The target was a nuclear pore complex subunit from Bacteroidota.

Target sequence: MVYPEKYIKEISKRTPWIILEPGKLFIMGRSIPENPGDFYRPLQAWITDYTQKYRGSTKIILGFEYINTASMKWIYTILREMSQVKEFARDATITWYYEEGDEDMKDLGLILKSLVVSTFTMIEVEEMDKGRYEMVLAARK

Starting minibinder: MSADEKFKILRPFFKILRKRKKKKGISEEKFSKLINELLDIFFDLVYDDDDDDEIIEKLMELIAKIQ

Predicted starting complex, target first:
Amino acid sequence: MVYPEKYIKEISKRTPWIILEPGKLFIMGRSIPENPGDFYRPLQAWITDYTQKYRGSTKIILGFEYINTASMKWIYTILREMSQVKEFARDATITWYYEEGDEDMKDLGLILKSLVVSTFTMIEVEEMDKGRYEMVLAARK
Amino acid sequence: MSADEKFKILRPFFKILRKRKKKKGISEEKFSKLINELLDIFFDLVYDDDDDDEIIEKLMELIAKIQ
């Protein structure tokens, strides 16, 4: 079986940092793309192919300083699709980072947690910024 | 209401469902299905400029069907 090569998008003011690789799916930042479909559809395609082919543990790391409703729909759709692949979901873990005092991101995380069978851990942090994302990404295992 | 503010429409309904799960002992599987239905209704309707009330009405219909 061949899984896709890494999928990487650098962080911007309007779009999150994307690092998708075997065993680790990382999405953190701001999500207010001008065209949500153009931004998220290739990411969905990568993940769909990955979940059908990859067997092993996968760490899924999510967090948003801000996310608009259109992006929320894409994240919901992607998580739902991953959860429907039972063999993948059994071995996946999800960590949701949110900033202290950000009740909207906390509530979104709790809502998404309710959709999945995978272990879903909520982590509150003092700030959601690039320095935090770099620390999270650099953490091994 | 702006699209971002429309997500806040979900908050009271999510809280109602969590309370009912606890009070009535709704299974994790059934609760997950209810949350999927909640989100499907919301995202199907969120881009109608004049239909905040329609979103609310449809979500209230979902809540009313819960045994």

Every structure and effect described here was predicted by computer rather than measured.

The first trial made the replacement I56L in the binder's third helix, where isoleucine had no lasting contact with the target. Predicted affinity decreased, and the starting design remained the baseline. The variant could not be placed confidently on the target, a result the contacts did not explain.

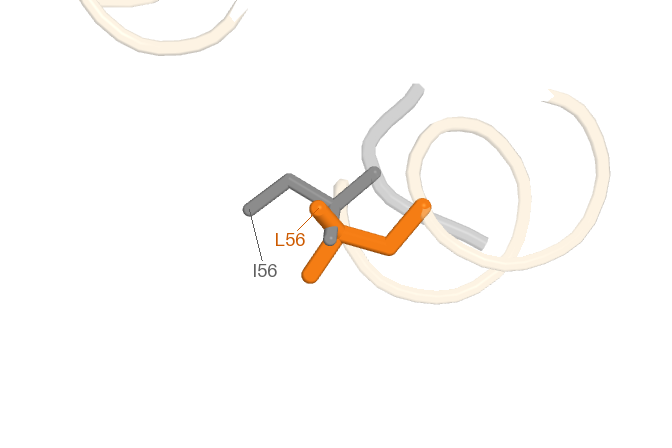
I56L, with the old side chain gray and the new one orange; target residues, blue in close-ups, are too distant to appear here. Each close-up shows one of several predicted models, with close polar atoms joined by dashes; some don't hold up in repeat predictions, and the text doesn't count them.

Next came R11K+V46I. In the binder's first helix, R11 formed salt bridges with target D104 and D107, while V46 in the second rested against target T69. The pair ranked lower and was dropped. No reliable binding arrangement emerged, and neither replacement could be blamed individually.

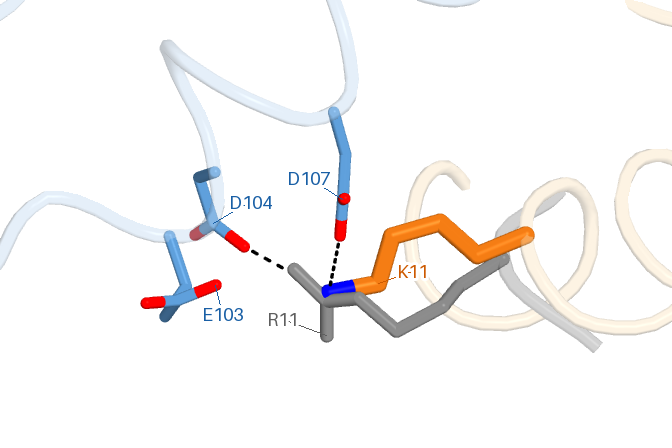
R11K beside target E103, D104 and D107.

L39W enlarged a second-helix leucine nestled against target Y76, I111 and L115. The calculation strongly disfavored it and gave no dependable placement. Tryptophan was probably too bulky for this hydrophobic patch.

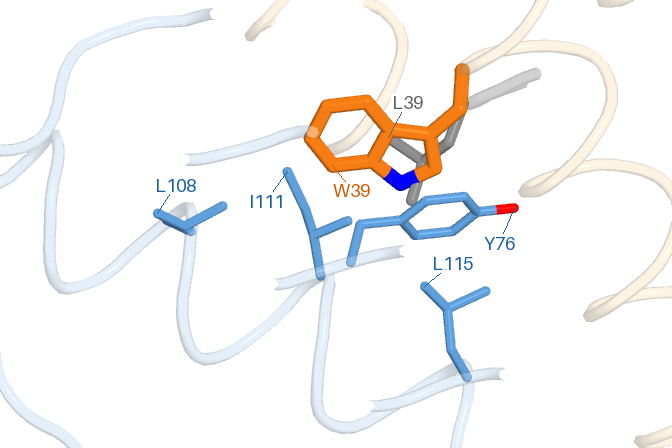
L39W among target Y76, L108, I111 and L115.

In the binder's opening loop, D4G removed an aspartate that touched target N68 and hydrogen-bonded to Y66 and the T69 backbone. Predicted affinity was essentially unchanged, so the baseline stayed. Binder G4 and S2 now made backbone hydrogen bonds with target I67, and S2 also bonded to D102, perhaps offsetting the losses.

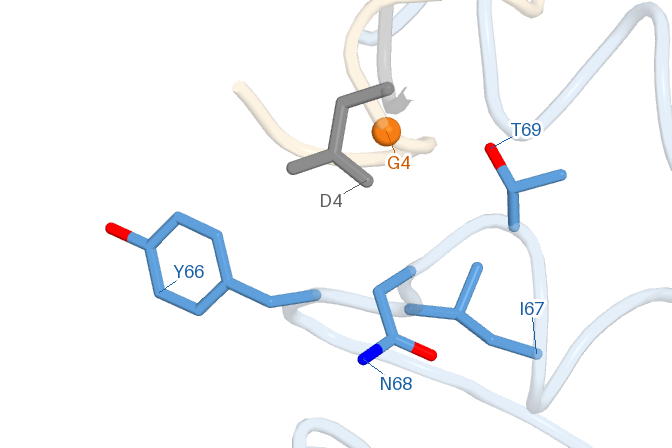
D4G alongside target Y66, I67, N68 and T69.

Y47E replaced a second-helix tyrosine that lay against target A70 and hydrogen-bonded to its backbone. The modelled interaction got much stronger, making this the baseline. E47 formed a salt bridge with target K73, and another appeared between binder K15 and target D107. A negative charge apparently suited the nearby lysine better than an aromatic ring did.

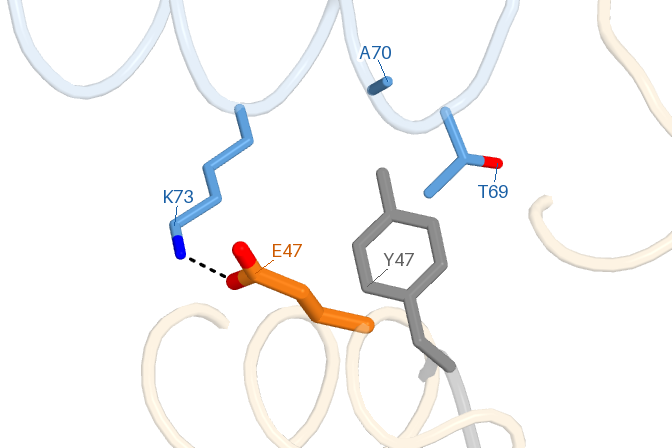
Y47E with target T69, A70 and K73.

F42Y+E47F exchanged that K73-bridging glutamate for phenylalanine and added a hydroxyl to binder F42, which leaned on target T69. Predicted affinity fell sharply, and the pair was discarded. F47 lay against target T69, A70 and K73 without the salt bridge, while Y42 only grazed T69. Losing the charge pair plausibly hurt, though Y42 may have contributed.

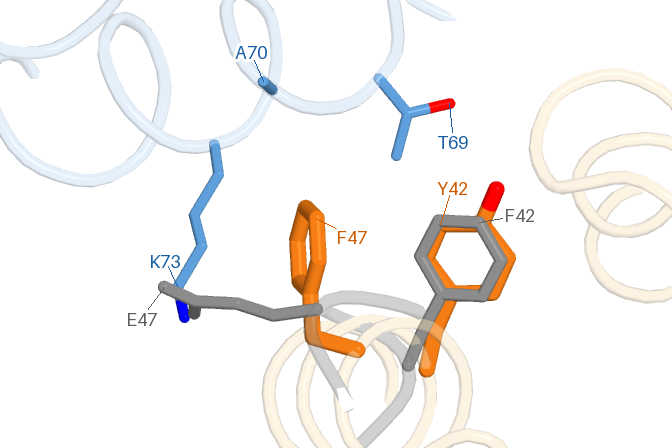
F42Y+E47F near target T69, A70 and K73.

D4E+N36F lengthened the loop aspartate that contacted target N68 and T69, and replaced a second-helix asparagine that hydrogen-bonded to target Y76 and touched L115. It ranked far below the baseline, with no trustworthy model of the complex. Either a disturbed loop or crowding near Y76 could have been responsible.

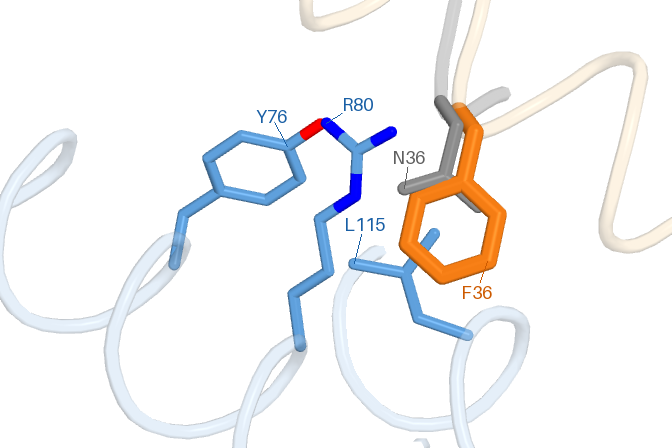
N36F beside target Y76, R80 and L115.

A3H+F43E altered a loop alanine touching target D104 and a second-helix phenylalanine seated against target T69, M72, K73 and Y76. The combination was predicted to weaken binding greatly and was not kept. The binder's position became uncertain, possibly because a charge had replaced a well-packed ring, though this trial could not separate the replacements.

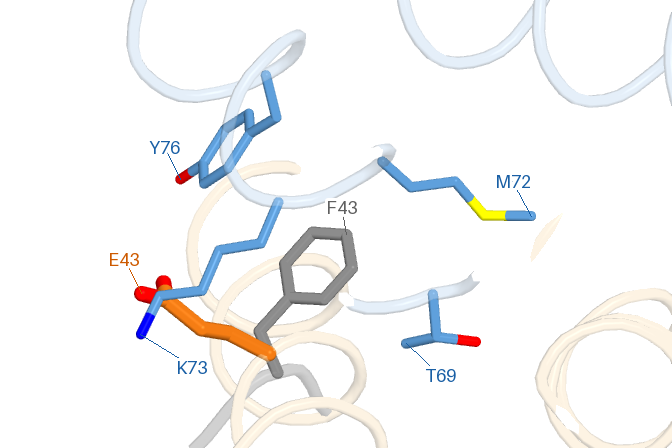
F43E, overlaid on the earlier design's pose, with target T69, M72, K73 and Y76.

The following trial tested F43E alone, removing the same ring from the same patch. It too ranked far lower and lacked a reliable placement. F43E was therefore damaging without A3H, probably because glutamate gave up broad nonpolar contact and is costly to shield from water.

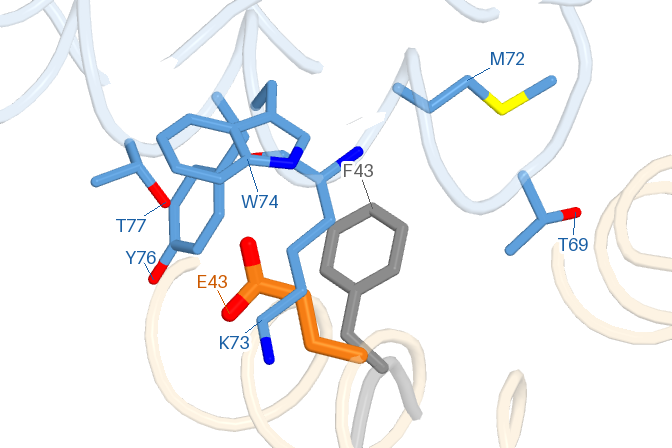
F43E superimposed on the earlier pose, near target T69, M72, K73, W74, Y76 and T77.

S2G+N36S shrank two binder residues. S2 paired with the backbone of target I67, hydrogen-bonded to D102 and touched M105, while N36 contacted target Y76 and L115. Predicted affinity increased, and both replacements entered the baseline. G2 added a backbone hydrogen bond with target E65 while still bonding to I67 and D102; S36 kept only a backbone bond to Y76. Glycine's flexibility may have helped the loop fit, but its contribution was not isolated.

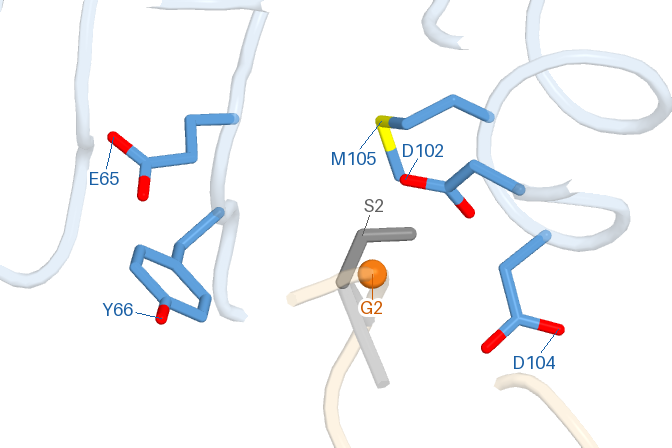
S2G with target E65, Y66, D102, D104 and M105.

K15F+I55V changed the first-helix lysine that bridged to target D107, along with a third-helix isoleucine lacking stable target contact. The ranking hardly moved, and neither was adopted. F15 rested against D107, V55 stayed out of the interface, and binder R11 lost contact with target E103. The new packing may have roughly repaid the lost salt bridge.

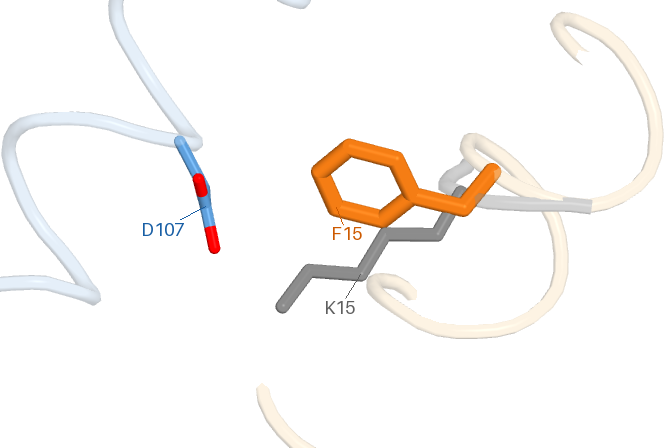
K15F next to target D107.

R11K+K15F again replaced the lysine paired with target D107, this time together with the arginine that bridged to D104 and D107 and touched E103. This pairing was predicted to strengthen binding and became the baseline. K11 preserved the salt bridges, while F15 reached target L110 as well as D107. The smaller lysine may have let the ring settle against L110. Each replacement had appeared earlier with another partner and brought no gain, suggesting that context mattered.

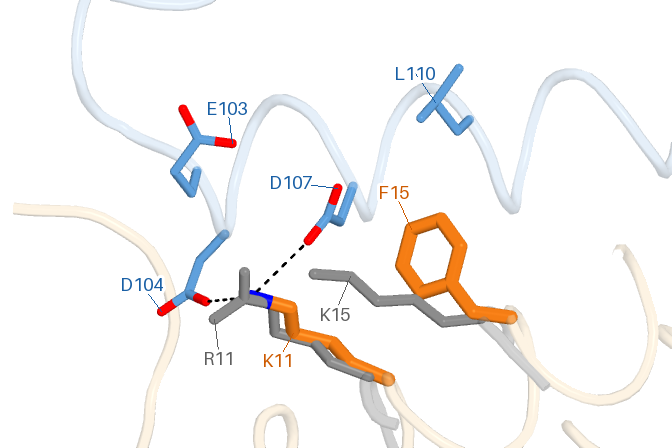
R11K+K15F facing target E103, D104, D107 and L110.

S32A+Q67S replaced a second-helix serine hydrogen-bonded to the backbone of target S114, plus the binder's terminal glutamine, which had no regular target partner. The modelled interaction stayed about as strong, and the baseline stood. A32 merely brushed target S114 and L115, and binder S67 remained unengaged, so the serine's hydrogen bond seemed dispensable.

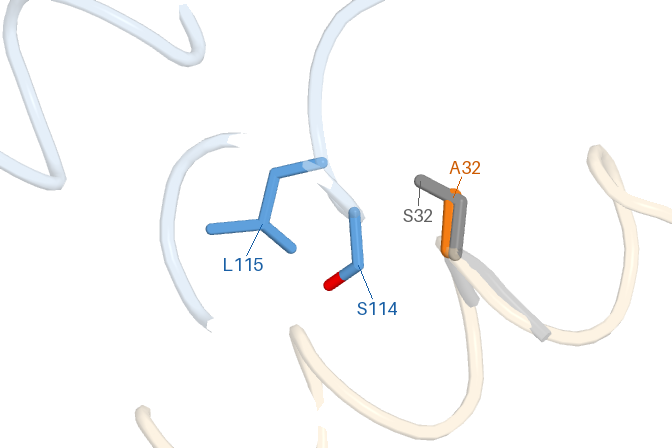
S32A near target S114 and L115.

In F14L+V46L, leucines replaced a first-helix ring lying on target L110 and I111 and the valine touching target T69. Predicted affinity dropped steeply, so neither was kept. L14 retained I111 but lost L110, and L46 still met T69. Binder K11 and F15 also stopped packing against target D107. Reduced coverage by the first helix was a plausible cause, although V46L could not be cleared.

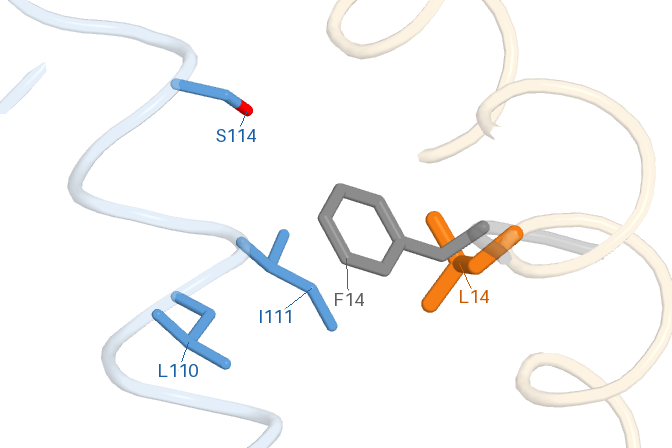
F14L with target L110, I111 and S114.

F14L+L39A removed the same ring while trimming the leucine that contacted target Y76 and I111. The calculation heavily disfavored this pair too. L14 touched target D107 and I111 but missed L110, and A39 scarcely reached its neighbors. New contacts from binder R18 and I35 apparently could not make up for the lost hydrophobic bulk.

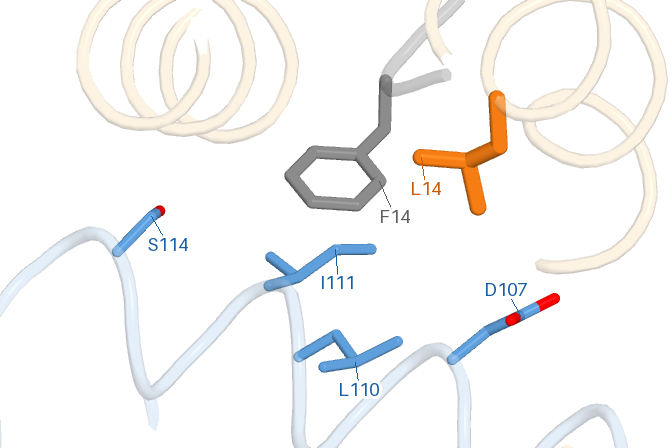
F14L beside target D107, L110, I111 and S114.

R18A+I63A shortened a first-helix arginine that only skimmed target L110 and a third-helix isoleucine with no persistent target contact. The design ranked lower and was set aside. Neither alanine engaged the target, and binder G2 lost its bond to target D102. That bond had also vanished harmlessly with S32A+Q67S, so the contacts offered little explanation.

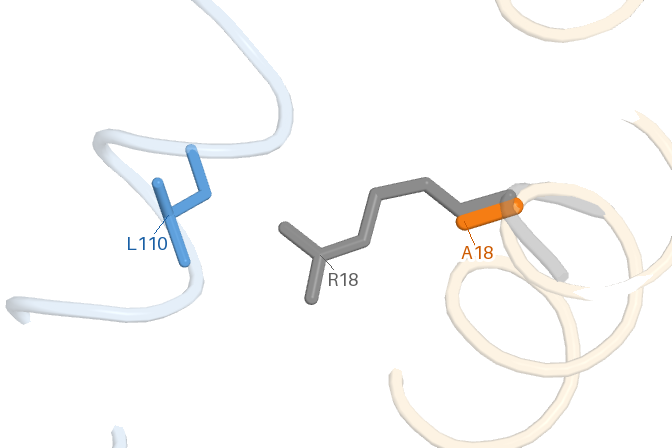
R18A near target L110.

F7R+V46H replaced the valine beside target T69 and a first-helix phenylalanine surrounded by target M72, D104, D107, L108 and I111. The modelled interaction became much weaker than the baseline's. H46 still touched T69, but R7 traded the ring's packing for a hydrogen bond to the target's I67 backbone, and the opening loop lost contacts. Vacating a largely hydrophobic pocket probably mattered, though the replacements were not tested separately.

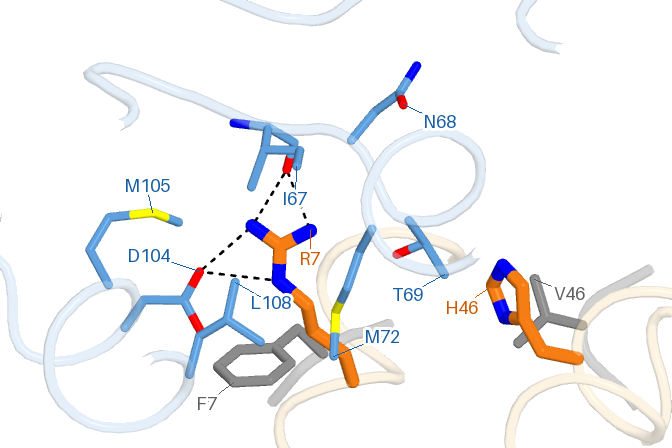
F7R+V46H among target I67, N68, T69, M72, D104, M105 and L108.

S32M+F43V changed the serine bonded to target S114 and the ring spanning target T69, M72, K73 and Y76. Predicted affinity decreased greatly, and the pair was rejected. No convincing bound arrangement was found. As with F43E, losing the broad ring was a likely cause, although methionine may also have interfered.

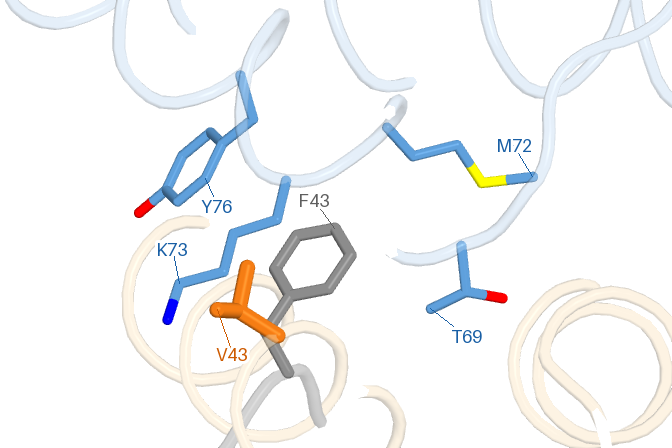
F43V laid onto the earlier pose, with target T69, M72, K73 and Y76.

The best design carried S2G+R11K+K15F+N36S+Y47E. It ranked far higher than the start, and its interface was predicted with confidence.

Final sequence: MGADEKFKILKPFFFILRKRKKKKGISEEKFSKLISELLDIFFDLVEDDDDDDEIIEKLMELIAKIQ

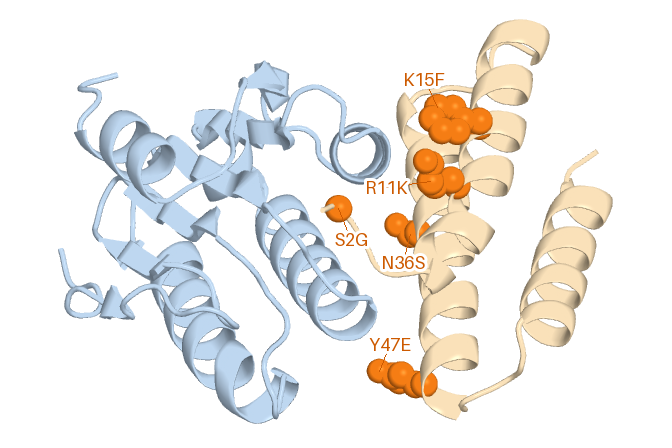
The final complex, with the target pale blue, the binder pale orange and side chains that differ from the start as orange spheres.

Against this target, the predictions favored a hydrophobic core supplied by the binder's first two helices: F7 against target M72, L108 and I111, F14 against L110 and I111, L39 against Y76 and I111, and F43 across T69, M72, K73 and Y76. Around it they favored complementary charges, most clearly binder E47 opposite target K73. The best design also paired its K8 with target D104, K11 with D104 and D107, and D40 with R80. A flexible binder G2 along the target's E65 and I67 backbone was favored together with S36, as was an aromatic F15 reaching target L110 together with K11.

The clearest things to avoid were tryptophan at binder position 39 and glutamate at 43. Combinations that removed the rings at 7, 14 or 43, cut L39 to alanine, or gave up the negative charge at 47 were also strongly disfavored by the calculation.